# Mutating a nanobody against a ketosteroid isomerase-like protein

The target was a ketosteroid isomerase-like protein from Actinomycetes.

Target sequence: MSGTLQDAFRDGDRMLIQSIYRGHIVGAPHSFAVPMATVLHLRGHRIVSDTDYYNLADLLRQSGLPPTWTPPKG

Starting nanobody, numbered sequentially along the chain: QVQLVQSGGGLVQAGGSLRLSCAASVRLSSLISMGWYRQAPGKQRELVADILINGDTLYADSGKGRFTISRDNAKNTVYLQMNRLKPEDTAVYYCHARLLPPTLGDAWGQGTQVTVSS

Backbone model:
Amino acid sequence: MSGTLQDAFRDGDRMLIQSIYRGHIVGAPHSFAVPMATVLHLRGHRIVSDTDYYNLADLLRQSGLPPTWTPPKG
Amino acid sequence: QVQLVQSGGGLVQAGGSLRLSCAASVRLSSLISMGWYRQAPGKQRELVADILINGDTLYADSGKGRFTISRDNAKNTVYLQMNRLKPEDTAVYYCHARLLPPTLGDAWGQGTQVTVSS
């Protein structure tokens, strides 16, 4: 699984990364590729937090999995 | 799964220079950031320099003005140029990458010793 950069925007202490989140869930019939936004918060010169946003329902639909699918307990 | 392979380092006299290299097994556009940390004996690992996915650079105060981080996207490689080295720069230097998305975790290089003699 990986994110692949499409664009990045910075305003002060925040950065938005627009990317494609790609992967394949083990056991799923198909791979997925969904748009993802990542928001970084900077403090001085350190990354202090990040949050990723993507559509899980679309990820599961692309993967050929039901919307109620959850990862196997491990 | 992401591998970081370091090169460079070694023994140098105070006032000298070294260049560290770190090659990633993935495109740098798949990494939120890539850079270096260092750890001296008896101290906590500390940030040295970081380069963000957009190319912005972050520097810790300890090497500011003496150290320069840069990248070559075609080679999936990041460089740390260290000039005017001081004995207090003596440490093991670790290449670090933060994966995109962050839930994929971090990757660390194997470490390289930098020793600055007076």

All structures and outcomes here were predicted by computation, and none was tested experimentally.

## CDR2 and the base of CDR3

The first mutant combined Leu52 to Ser with Arg98 to Thr, and computed binding stayed about level. In CDR2, the binder's Leu52 had rested against target Met15, Leu42 and Ile47, while Arg98 in CDR3 had lain against target Ile47 and formed a salt bridge with target Asp50. Both smaller replacements only grazed the target. New contacts, including a hydrogen bond from binder Tyr37 to target His45, may have compensated. The starting design remained the template, meaning the best design so far, from which each mutant was made.

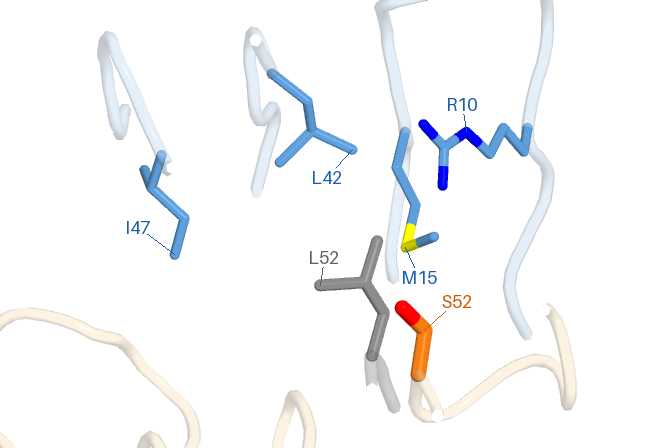
Binder Leu52 to Ser, with the old side chain in gray, the new one in orange, and target Arg10, Met15, Leu42 and Ile47 in blue. Here and below, any dashes link polar atoms that lie close in one sampled model; a bond that most other predictions lack is treated as absent in the text.

Arg98 to Trp was predicted to be severely damaging. The mutant could not be placed reliably on the target. Since threonine had been tolerated in the double mutant, the bulky indole ring was a likelier cause than the missing salt bridge alone.

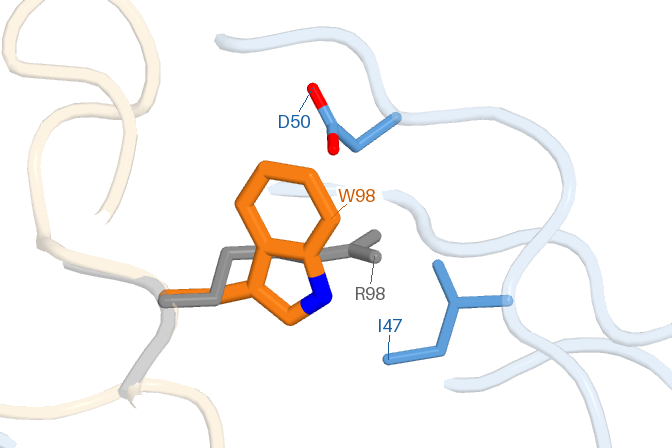
Arg98 to Trp, laid onto the earlier design's pose, with target Ile47 and Asp50.

With Asp56 to Tyr, in CDR2, computed binding went down. The aspartate had formed a salt bridge with target Arg10, whereas the tyrosine leaned against that arginine and target Leu42. The added surface contact apparently could not replace the pairing of opposite charges.

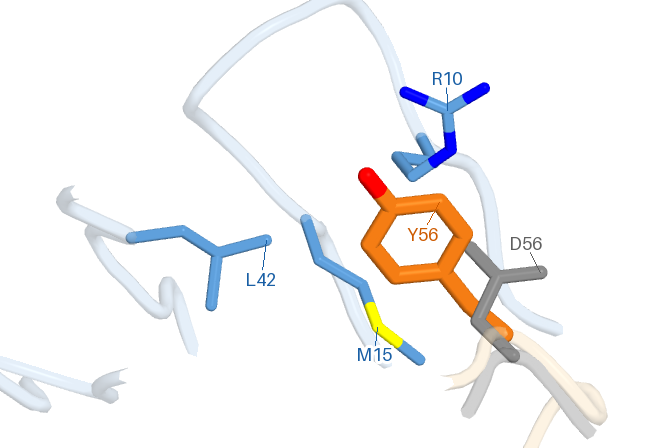
Asp56 to Tyr, with target Arg10, Met15 and Leu42.

## Along CDR3

Leu100 to Met was computed to be unfavorable. The leucine had nestled against target Gly3 and Met36, with its backbone hydrogen-bonded to that of Gly3. Methionine touched target Gly3 and Ser19 but lost the backbone bond, and binder Ser30 also lost its bond to Gly3. A longer, more flexible side chain may have held the loop less precisely.

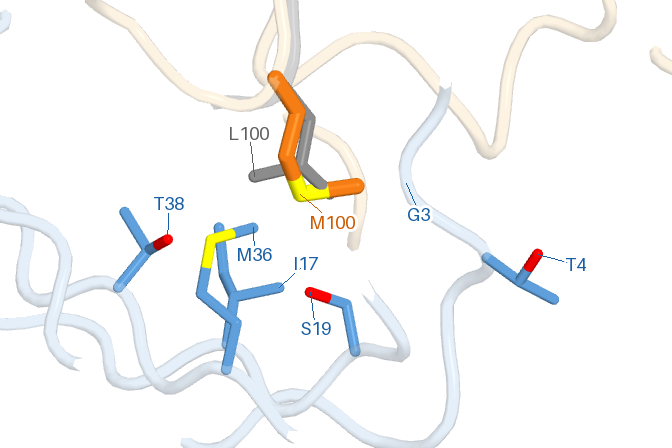
Leu100 to Met, with target Gly3, Ser19 and Met36 among its neighbors.

Leu100 to Arg was predicted to impair binding greatly. No dependable model of the complex emerged, so there were no new contacts to inspect. Plausibly, the leucine's place beside target Gly3 and Met36 offered too little room or polarity for a long, charged side chain.

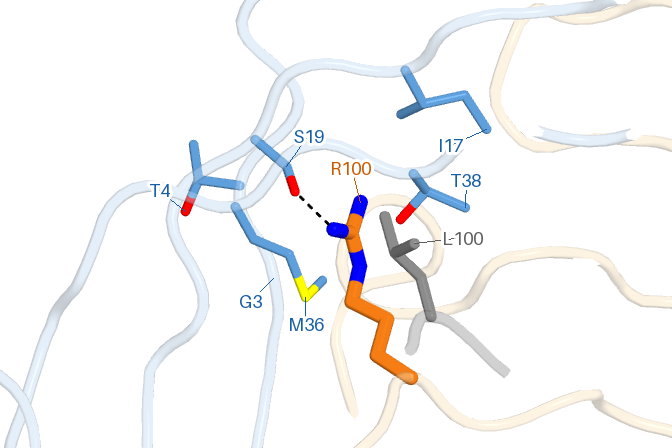
Leu100 to Arg, near target Gly3, Ile17 and Met36.

Asp106 to Ser was superior by the score, and this mutant became the template. Neither residue made a consistent contact with the target, and elsewhere binder Leu52 lost touch with target Leu42. The contacts did not explain the gain.

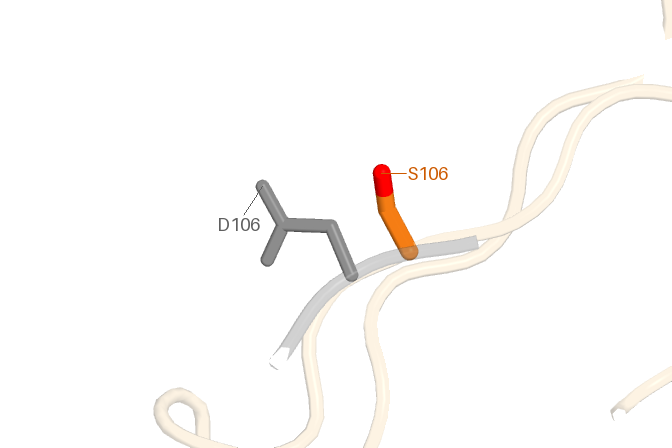
Asp106 to Ser, with no target residue close enough to be drawn.

## CDR2 and CDR1

Ile51 to Pro, in CDR2, sent computed binding sharply down. The isoleucine had only brushed target His45, and proline made no lasting contact. Other contacts shifted, and binder Ser30 lost its hydrogen bond to target Gly3. Proline restricts the backbone and lacks an amide hydrogen, so it may have distorted the structure supporting the loop.

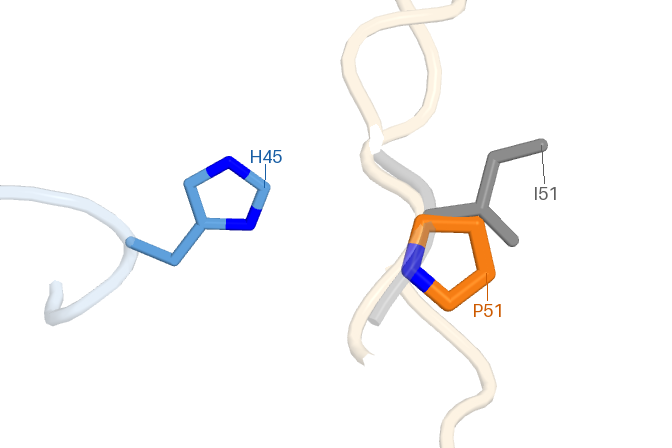
Ile51 to Pro, with target His45.

The next mutant paired Ser30 to Lys in CDR1 with Thr103 to Ser in CDR3, and was predicted to improve binding. Lys30 kept the hydrogen bond to the backbone of target Gly3 and added one to target Thr4, while position 103 stayed at the fringe near target Asp52. Binder Ser29 traded its backbone bond with target Leu5 for a packing contact, and binder Ile32 and Ala60 reached target Ile17 and His45, respectively. Lysine's reach offered a plausible explanation, but neither mutation was tested alone. Both entered the template.

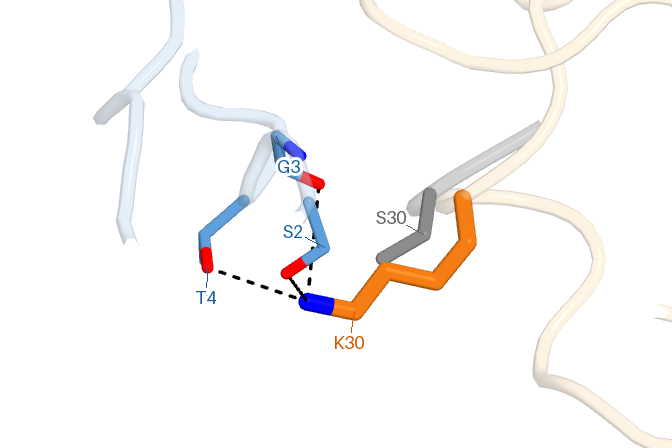
Ser30 to Lys, with target Ser2, Gly3 and Thr4.

Leu52 to Val was far inferior by the score. Valine still touched target Met15, as leucine had, but binder Ser29 left target Leu5 and binder Lys30 lost its bonds to target Gly3 and Thr4. Size alone seemed a poor explanation, given the earlier serine. Valine's branching next to the backbone may instead have altered how the binder sat.

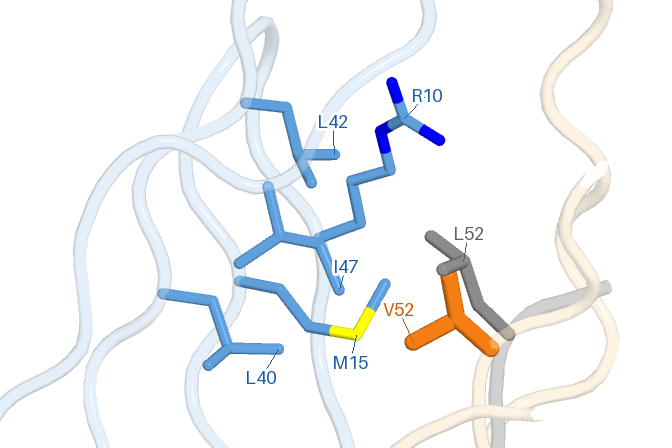
Leu52 to Val, with target Met15, Leu40, Leu42 and Ile47.

## Around the target's Asp50, Asp52 and Arg10

Pro102 to Tyr, in CDR3, was predicted to impair binding. Proline had sat against target Thr38 and Asp50. Tyrosine kept the Asp50 contact and bonded through its backbone to target Asp52. However, binder Lys30 lost its bonds to target Gly3 and Thr4, and binder Leu100 exchanged target Ile17 for Met36, suggesting that accommodating the ring disturbed the surrounding interface.

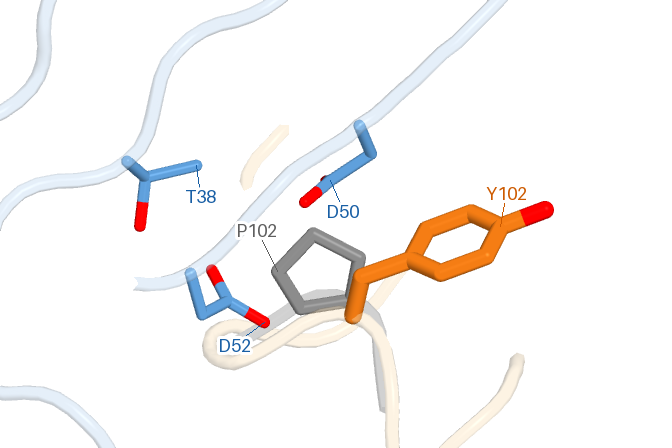
Pro102 to Tyr, with target Thr38, Asp50 and Asp52.

After Asp56 to Asn, computed binding went down. The salt bridge with target Arg10 gave way to glancing contact with Arg10 and His45, and binder Lys30 again lost its bonds to target Gly3 and Thr4. Asparagine is nearly the same shape as aspartate but neutral, so this result, like the tyrosine one, pointed to the value of the negative charge.

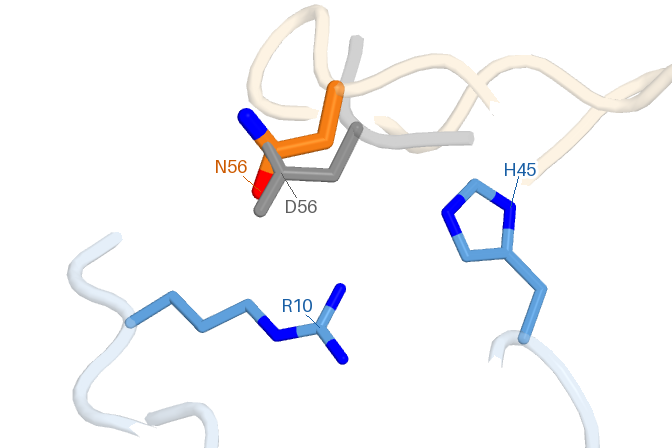
Asp56 to Asn, with target Arg10 and His45.

Asn54 to Asp, also in CDR2, was predicted to be tolerated, with no clear gain, and was not kept. The aspartate preserved the contact with target Met15 and added a salt bridge to target Arg10. Any benefit may have been offset by shifts elsewhere, including the loss of binder Lys30's bonds to target Gly3 and Thr4.

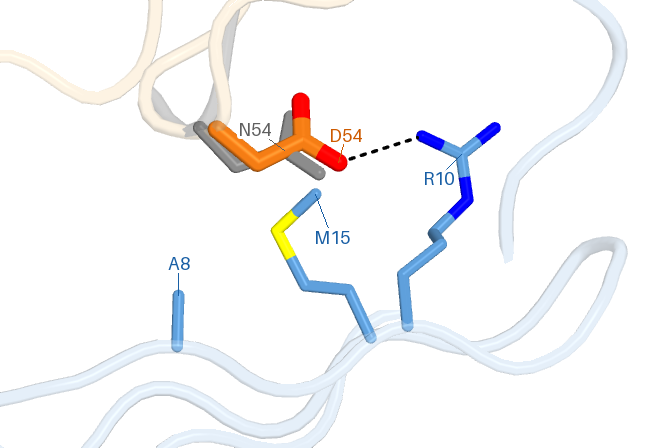
Asn54 to Asp, with target Ala8, Arg10 and Met15.

## The tip of CDR3

Pro101 to Lys was computed to be highly unfavorable. Proline had fitted against target Ser2, Tyr21 and Met36, and the lysine mutant yielded no trustworthy bound arrangement. A compact, rigid ring probably suited this largely nonpolar patch better than a flexible, charged chain.

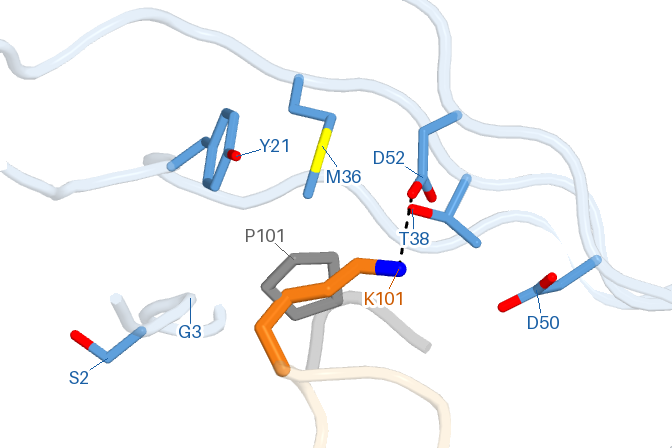
Pro101 to Lys, with surrounding target residues including Ser2, Tyr21 and Met36.

Leu104 to Arg drove computed binding far down. Arginine retained leucine's contact with target Met1 and added a hydrogen bond to its backbone, while binder Lys30 lost its bond to target Gly3. Such modest changes did not account for the size of the drop, although a nonpolar side chain may be the better partner for methionine.

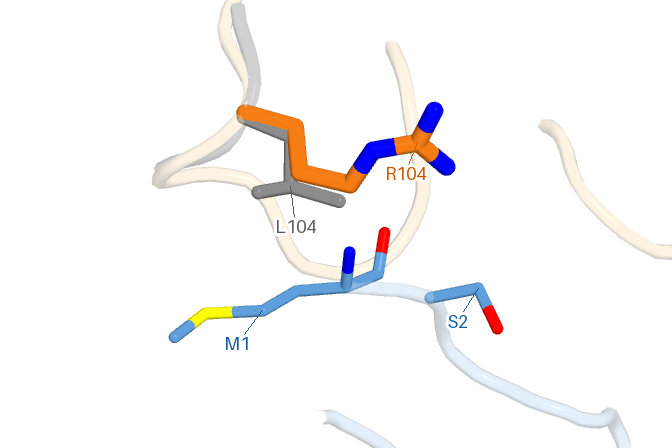
Leu104 to Arg, with target Met1 and Ser2.

Pro102 to Ala was predicted to be advantageous and was carried into the template. Alanine gave up target Thr38 but stayed against target Asp50. The backbones of binder Ala102 and Ser103 both gained hydrogen bonds to target Asp52, and binder Leu100 regained target Met36. Replacing proline frees a backbone amide to donate a hydrogen bond. Tyrosine had bonded to Asp52 too, but alanine did so without costing Lys30 its bonds, perhaps because it was small.

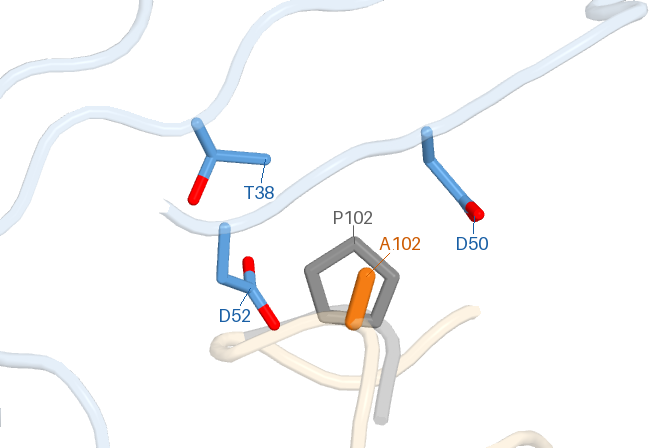
Pro102 to Ala, with target Thr38, Asp50 and Asp52.

## CDR2 near the target's His45 and Ile47

Tyr59 to Asp was about even with the template by the score and was not adopted. Both side chains merely skimmed target His45, although binder Leu47 gained a contact with target Arg46. The position seemed too peripheral for this change to matter much.

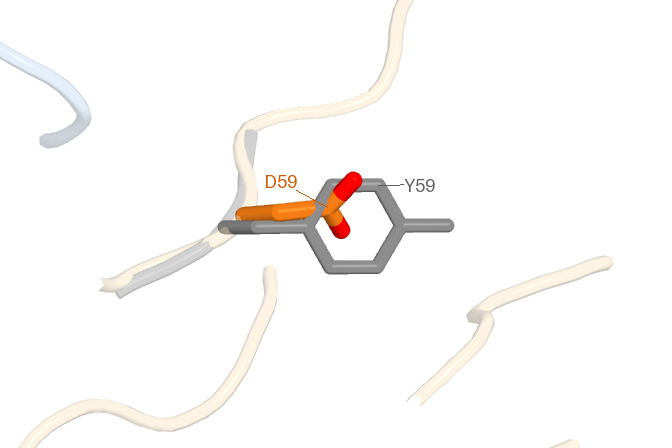
Tyr59 to Asp, with no target residue near enough to be shown.

Leu52 to Tyr was predicted to be strongly damaging. Leucine had contacted target Met15 and Ile47, and tyrosine extended this to target Leu40 and Leu42. At target His45, binder Tyr59 gained a backbone hydrogen bond while binder Ala60 lost contact. Touching more residues need not mean fitting better, and the large ring with its polar hydroxyl may have crowded this hydrophobic patch.

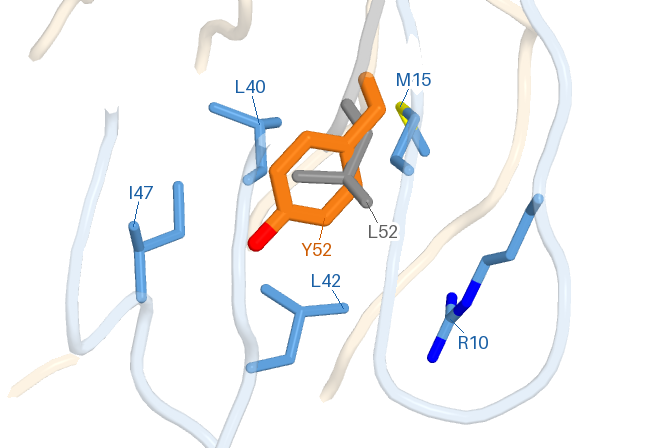
Leu52 to Tyr, with target Met15, Leu40, Leu42 and Ile47.

## CDR3 and CDR1 beside the target's N-terminus

Ser103 to Ile left computed binding essentially unchanged, so the template kept serine. Isoleucine preserved the backbone bond to target Asp52 and added contact with target Tyr21. Neighboring contacts were reshuffled, and binder Lys30 lost a bond that it had made to target Ser2 in this template. A bond made through the backbone can survive a change of side chain, which may explain the tolerance.

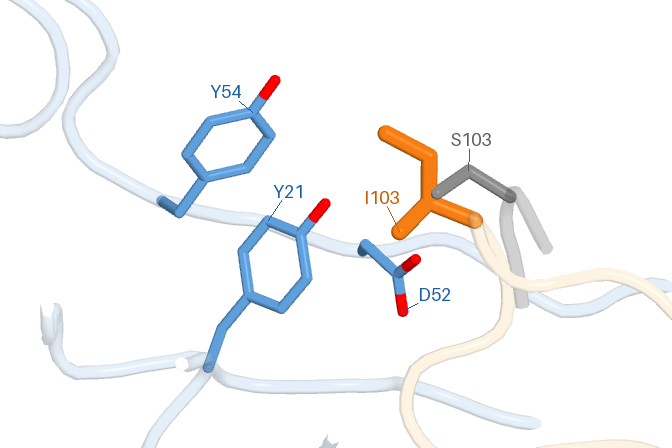
Ser103 to Ile, with target Tyr21, Asp52 and Tyr54.

Lys30 to Ser together with Leu100 to Ile was computed to be very unfavorable. Both positions kept their bonds to the backbone of target Gly3. Serine, however, lacked lysine's bonds to target Ser2 and Thr4, and isoleucine lacked leucine's contacts with target Ile17 and Met36. Binder Ser103 also lost its bond to target Asp52. Either mutation, or both, could have caused the decline.

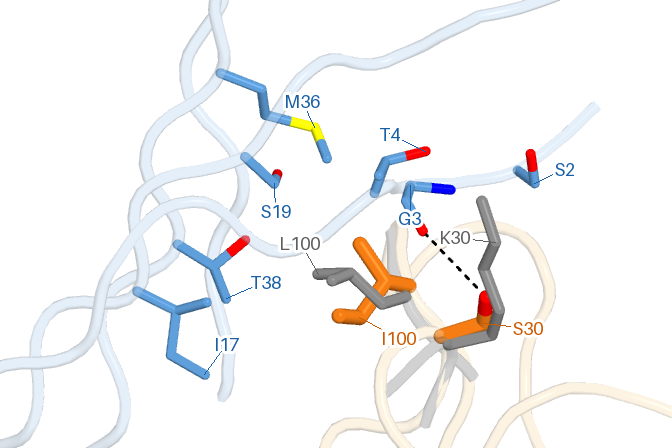
Leu100 to Ile and Lys30 to Ser, with target residues including Ser2, Gly3, Thr4, Ile17 and Met36.

## The whole interface

The best design carried Ser30 to Lys, Pro102 to Ala, Thr103 to Ser and Asp106 to Ser. It was far superior to the starting nanobody by the score, and its interface was predicted with confidence.

Final sequence: QVQLVQSGGGLVQAGGSLRLSCAASVRLSKLISMGWYRQAPGKQRELVADILINGDTLYADSGKGRFTISRDNAKNTVYLQMNRLKPEDTAVYYCHARLLPASLGSAWGQGTQVTVSS

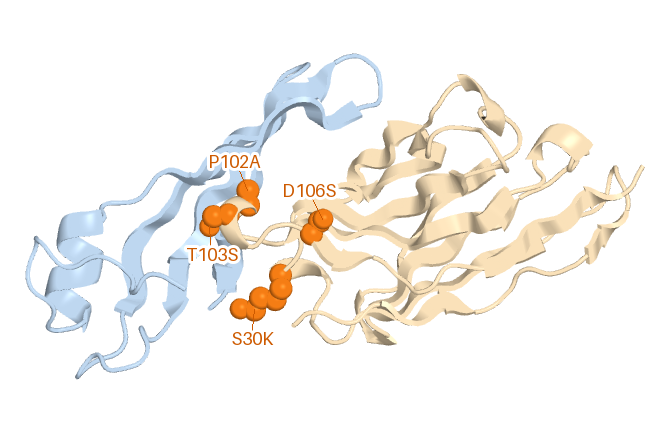
The final complex, with the target in pale blue, the binder in pale orange and the side chains that differ from the start as orange spheres.

The predictions favored a binder that held the target's N-terminal strand. Binder Lys30 bonded to target Ser2, Gly3 and Thr4, while binder Leu100 paired with the Gly3 backbone and lay against target Ile17 and Met36. Further along CDR3, they favored proline at 101 against target Tyr21 and Met36, leucine at 104 against target Met1, and a small residue at 102 with its backbone free to bond to target Asp52. In CDR2, they favored a negative charge at 56 opposite target Arg10, and leucine over valine or tyrosine at 52. Serine was preferred to aspartate at binder position 106, for no evident reason, while positions 54, 59 and 103 tolerated the changes tried.

The predictions argued against positive charges at binder positions 100, 101 and 104, large aromatic rings at 52, 56, 98 and 102, and proline at 51. Even conservative swaps at 52, 56 and 100 lowered computed binding, and added contacts were no guarantee of a gain, particularly when the hydrogen bonds to the target's N-terminal strand were lost in exchange.